# Mutating a nanobody against a phage ABA sandwich domain

A histidine on a helix, with leucine and alanine one turn along and lysines nearby, is the landmark of this site. The target is a bacterial phage ABA sandwich domain-containing protein, and the binder is a nanobody.

Target sequence: MPEQFNFEKSFPAITEWVHSHGWIEIGQTDEEQSFIRAIDEGGLVWEGKSGYPSLDHALLAMEKALKKWGEENG

Starting nanobody: QVQLQESGGGLVQAGGSLRLSCAASGSTVEDNFITWYRQAPGKQREWVATMFPEDLTDYASSVEGRFTLSRDNAKNTVYLQMNSLKPEDTAVYYCNLEEDYPDYWGQGTQVTVSS

A model of the two together, with the target as the first chain:
Amino acid sequence: MPEQFNFEKSFPAITEWVHSHGWIEIGQTDEEQSFIRAIDEGGLVWEGKSGYPSLDHALLAMEKALKKWGEENG
Amino acid sequence: QVQLQESGGGLVQAGGSLRLSCAASGSTVEDNFITWYRQAPGKQREWVATMFPEDLTDYASSVEGRFTLSRDNAKNTVYLQMNSLKPEDTAVYYCNLEEDYPDYWGQGTQVTVSS
Repeated sequence: MPEQFNFEKSFPAITEWVHSHGWIEIGQTDEEQSFIRAIDEGGLVWEGKSGYPSLDHALLAMEKALKKWGEENG
Repeated sequence: QVQLQESGGGLVQAGGSLRLSCAASGSTVEDNFITWYRQAPGKQREWVATMFPEDLTDYASSVEGRFTLSRDNAKNTVYLQMNSLKPEDTAVYYCNLEEDYPDYWGQGTQVTVSS
């Protein structure tokens, strides 16, 4: 995490996603399910791995994926 | 094709130091997540440290303060500097490169720390 708490500054692509396009889910009900997902009204747009070393790693993976999604779909 | 080559492992006495290298081809270490894992015989693979873009790093609590990641973008290589080594650091160390879809793995380099 950055030295100052500012989620939206640290995760601009996730922020844009949740404000303007869809929502996200974090968590799983079994070890085989993805831990983190990005979803819109059309369904699943991106899903991560079933586990990460930390929550920060999972969020950074989604941020990278949604940044790429925005560049390809913007 | 993405390929990873680990190097720098060896035998060292407790308290000593080693520097591991993970050299990549076919993808960039600057833009992707580079993770070191280790696996001792009979143990599950353990996360050690991750280098993210823009010099952001994270470490397992067991190695924090002793191990340091660095990156040389011109050589497309990530380094793991391991100081104050302990016998419990003995393991095969694997480099992982995480792109959007597939992860890529090196074949590993053996680190042995004698007491």

Every structure and binding effect here is a computed guess, presumably reasonable but never measured. Numbering is sequential along each chain rather than by an antibody scheme. Each mutation is made in the best nanobody so far, called the reference.

## 1. Asp31Gly

Asp31, in CDR1, only grazes the target's Lys64. Predicted affinity after Asp31Gly stands about level with that of the reference, which is kept. The glycine backbone hydrogen-bonds to that lysine, but contacts elsewhere with target His57 and Lys64 are lost, perhaps cancelling the gain.

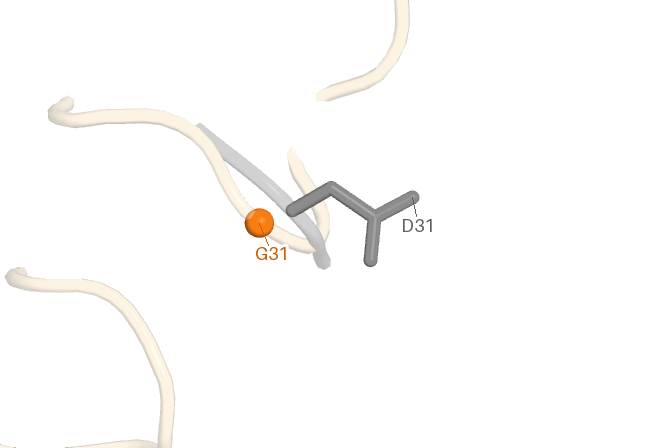
Asp31Gly, with the old residue gray and the new one orange; target residues, blue in close-ups, are too distant to be drawn here. The close-ups each come from a single predicted structure, whose polar contacts are dashed; the discussion ignores those that don't recur across predictions.

## 2. Phe52Leu

Phe52, in CDR2, rests against target His57 and Leu60. The binder bearing Phe52Leu is predicted to stick far worse than the reference. It cannot be placed reliably on the target, suggesting that leucine is a poor substitute for the ring's broad face.

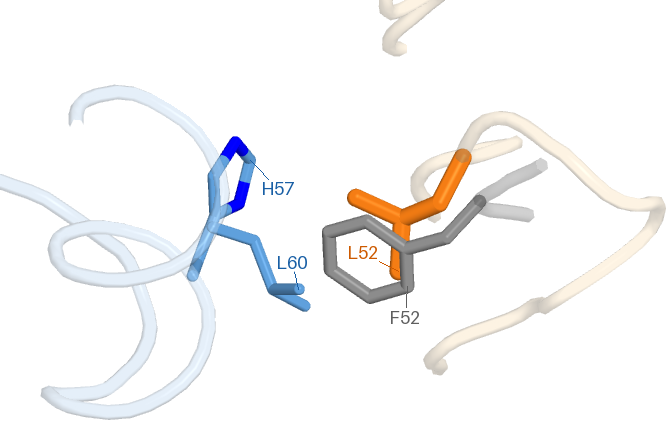
Phe52Leu beside target His57 and Leu60.

## 3. Phe33Met

Phe33, in CDR1, covers His57, Leu60, Ala61 and Lys64 on the target helix. As modelled, the Phe33Met binder engages the target far less tightly than the reference does. No convincing complex emerges. A flexible chain may not fill the space as a rigid ring does.

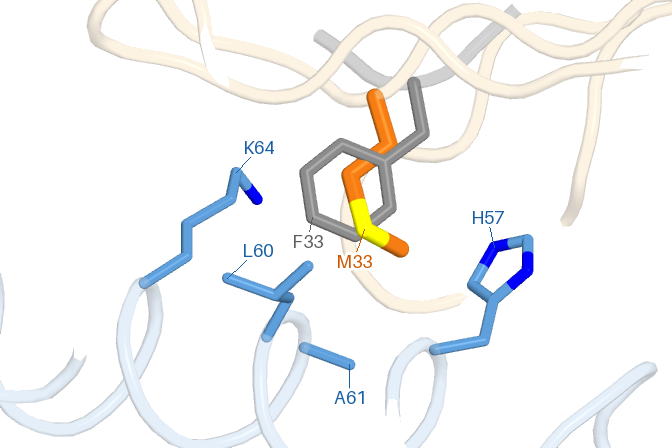
Phe33Met with target His57, Leu60, Ala61 and Lys64.

## 4. Thr35Gln

Thr35, in CDR1, just brushes target His57. Between the reference and the Thr35Gln variant, neither is the clearly better predicted binder, so threonine stays. Glutamine reaches target Lys49, Pro53 and His57, apparently too lightly to matter.

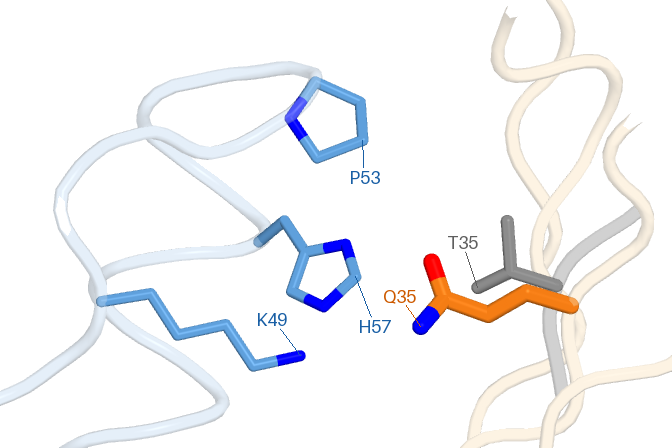
Thr35Gln near target Lys49, Pro53 and His57.

## 5. Asp103Met

Asp103, in CDR3, forms a salt bridge with target Lys49. In the prediction, Asp103Met appears to impair binding severely. The binder's placement becomes uncertain, plausibly because neutral methionine cannot pair with the lysine's charge.

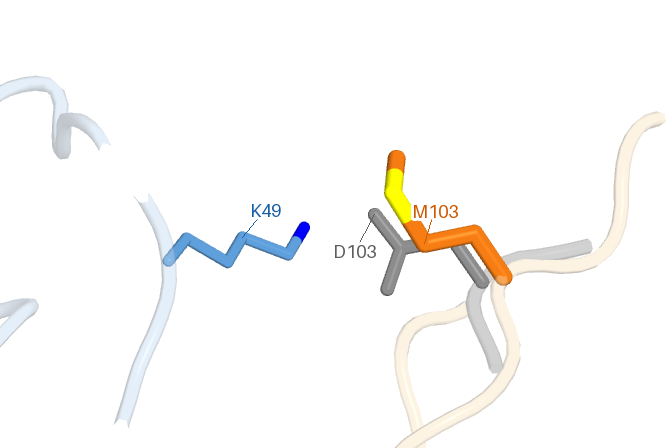
Asp103Met beside target Lys49.

## 6. Phe33Ile

Isoleucine replaces the ring lying across target His57, Leu60, Ala61 and Lys64. Under Phe33Ile, computed affinity moves downward. Of that patch, isoleucine holds only Ala61 and Lys64, and binder Glu98 loses its hydrogen bonds. New salt bridges, from binder Glu54 and Asp100 to target Lys67 and Lys64 respectively, do not seem to compensate.

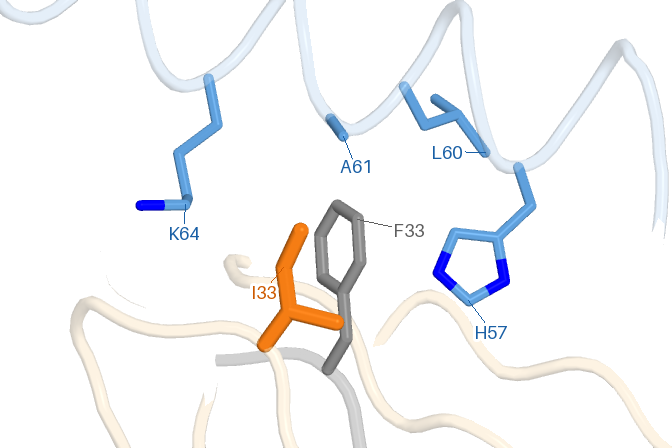
Phe33Ile with target His57, Leu60, Ala61 and Lys64.

## 7. Phe33Pro

The same helix-covering phenylalanine becomes proline. Expected affinity after Phe33Pro stands far below that of the reference. No trustworthy binding arrangement is found. Proline probably lacks the reach, and it may also distort CDR1.

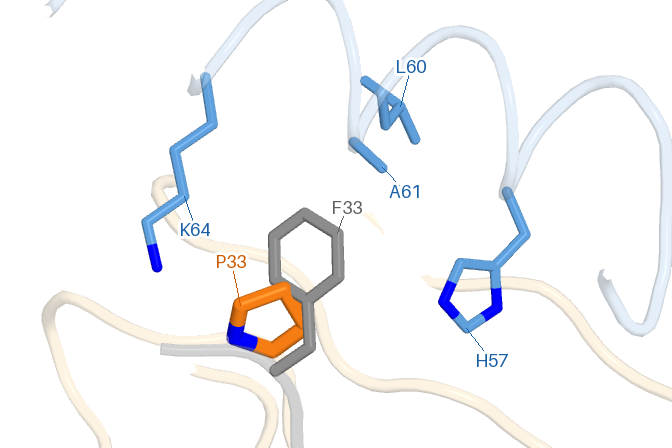
Phe33Pro with target His57, Leu60, Ala61 and Lys64.

## 8. Asp58Leu

Asp58, in CDR2, makes glancing contact with target Ser54. The binder bearing Asp58Leu is expected to stick about as well as the reference, which stays unchanged. Leucine skims target Ser54, Asp56 and His57, presumably burying little surface.

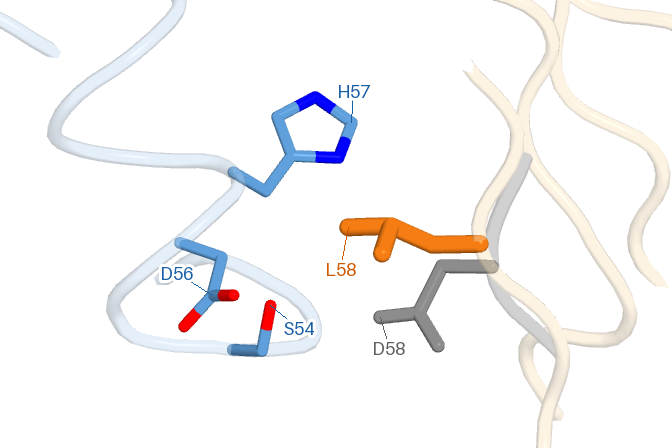
Asp58Leu near target Ser54, Asp56 and His57.

## 9. Glu98Trp

Glu98, in CDR3, lies against target Lys49 and pairs with its charge, while making a hydrogen bond to target His57 and a backbone one to Lys64. The Glu98Trp binder is predicted to engage far less tightly than the reference does. Its position is unresolved. Lost charge and added bulk could both contribute.

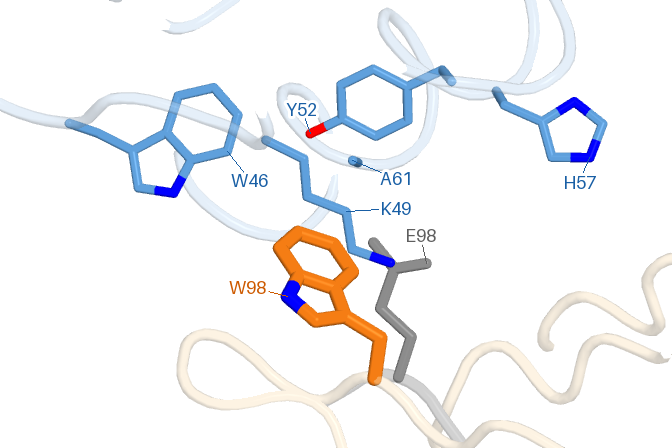
Glu98Trp among target Trp46, Lys49, Tyr52, His57 and Ala61.

## 10. Phe33Leu

Leucine takes the place of the ring that spans the target helix from His57 to Lys64. Of the reference and the Phe33Leu variant, the better predicted binder is the reference, by far. The variant has no dependable docking, so hydrophobicity alone seems insufficient here.

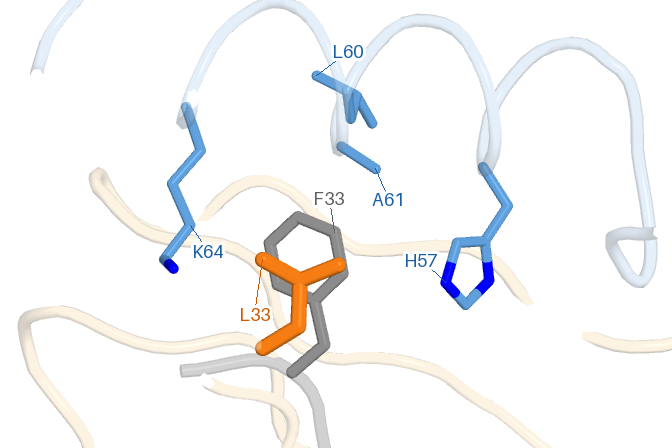
Phe33Leu with target His57, Leu60, Ala61 and Lys64.

## 11. Asp58Arg and Tyr101Val

Asp58 only brushes target Ser54, and Tyr101, in CDR3, has no consistent target contact. Together, Asp58Arg and Tyr101Val appear to improve modelled binding, and this design becomes the reference.

Arg58 forms a salt bridge with target Asp56, while Val101 has no stable partner. Binder Asp100 trades its salt bridge with target Lys68 for a hydrogen bond to target Trp46. Putting a positive charge near the target's aspartate is a plausible explanation, especially as neutral leucine at 58 changes little, but neither mutation is tested alone.

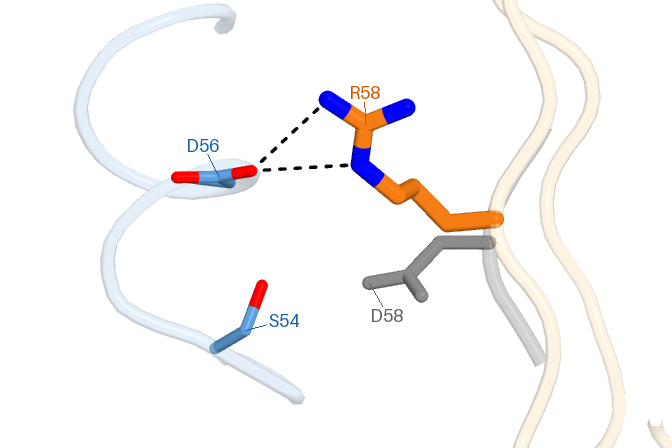
Asp58Arg with target Ser54 and Asp56.

## 12. Thr35Ile

Thr35 sits just within reach of target His57. Under Thr35Ile, predicted affinity moves downward. Isoleucine makes no lasting contact, and its surroundings shift: binder Trp47 and Thr50 gain contacts with the histidine, binder Phe33 and Glu98 lose theirs, and Phe33 also leaves target Lys64. The cost is probably indirect.

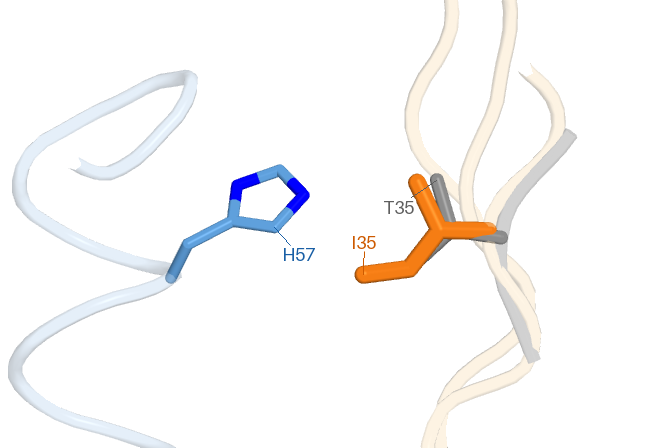
Thr35Ile near target His57.

## 13. Phe33Arg and Asp103Glu

Phe33 covers the target helix, and Asp103 pairs with target Lys49. Computed affinity after Phe33Arg and Asp103Glu stands below that of the reference. The nanobody docks differently, with Arg33 against target Phe5 and salt-bridged to target Asp56, while Glu103 has no regular partner. Either mutation could be responsible.

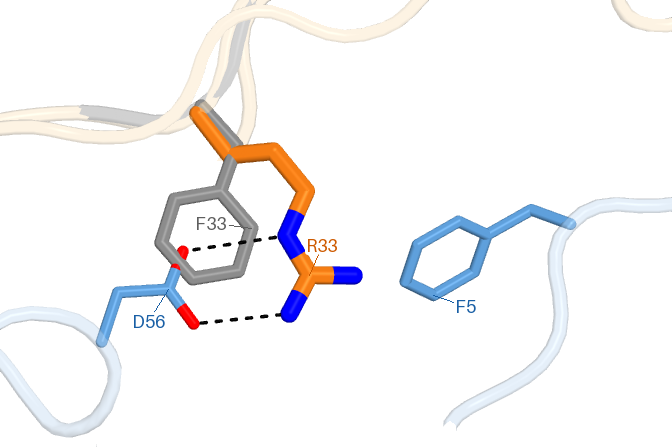
Phe33Arg with target Phe5 and Asp56, the old binder overlaid on the new pose.

## 14. Pro53Leu

The binder's Pro53, in CDR2, makes no persistent contact with the target. The binder bearing Pro53Leu is predicted to stick better than the reference, and replaces it. Leucine leans on target Lys64, and binder Asp31 gains a backbone hydrogen bond to the same residue. The lysine's long hydrocarbon stem likely offers leucine a nonpolar surface.

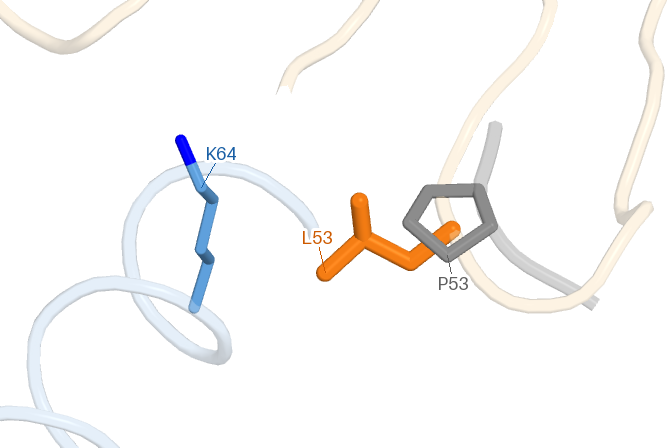
Pro53Leu beside target Lys64.

## 15. Pro102Val

Pro102, in CDR3, has no regular partner on the target. As modelled, the Pro102Val binder engages far more tightly than the reference does, so the mutation is carried forward. Val102 itself still makes no lasting contact, but its neighbour Val101 now settles against target Trp46, Gly48 and Lys49. Removing proline's backbone constraint may let the loop fit there.

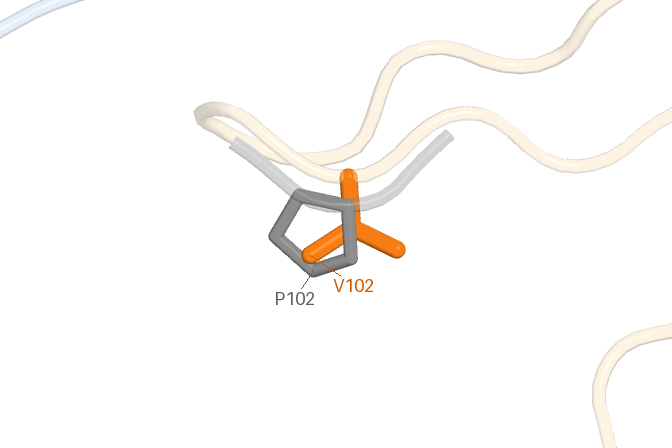
Pro102Val, with no target residue near enough to draw.

## 16. Phe33Leu

In the current reference, Phe33 still lies over target His57, Leu60, Ala61 and Lys64. Of this reference and its Phe33Leu variant, the better predicted binder is the reference, by a wide margin. Leucine keeps the rest of that patch but misses Leu60, and binder Asp103 no longer presses against target Lys49. The gains elsewhere apparently do not make the ring dispensable.

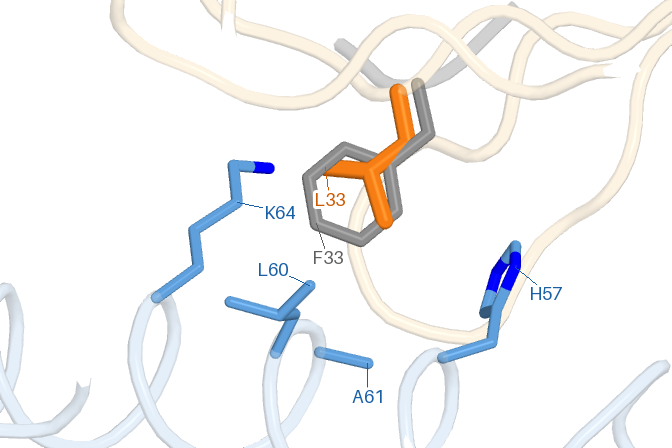
Phe33Leu with target His57, Leu60, Ala61 and Lys64.

## What this target wants from a binder

The best design overall is design 15, which carries Pro53Leu, Asp58Arg, Tyr101Val and Pro102Val. It is predicted to bind far better than the starting nanobody, with a confidently modelled interface.

Final nanobody: QVQLQESGGGLVQAGGSLRLSCAASGSTVEDNFITWYRQAPGKQREWVATMFLEDLTRYASSVEGRFTLSRDNAKNTVYLQMNSLKPEDTAVYYCNLEEDVVDYWGQGTQVTVSS

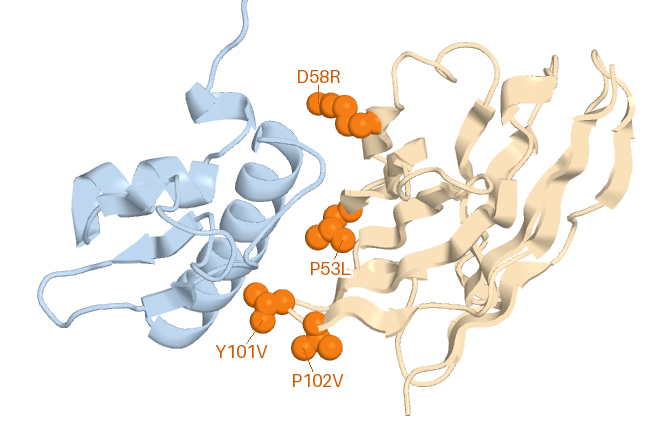
The final complex, with the target pale blue, the binder pale orange and side chains that differ from the start as orange spheres.

The predictions favor aromatic rings at binder positions 33 and 52, covering the target helix around His57 and Leu60. Binder Thr50 and Leu56 support that patch, and framework Trp47 rests on target Pro53. They also favor matching charges: acidic side chains at 98 and 103 for target Lys49, and probably arginine at 58 for target Asp56.

Around this core, the predictions favor leucine at binder position 53 against target Lys64, which also hydrogen-bonds to binder Asp31 and Asn32. In CDR3, they prefer valine to proline at 102, apparently so that Val101 can lie against the target's Trp46 and the adjoining loop.

The changes they disfavor are nonaromatic replacements for Phe33 or Phe52, hydrophobic replacements for Glu98 or Asp103, and isoleucine at 35. Side chains that merely skim the target, such as glutamine at 35 or leucine at 58, bring no predicted gain.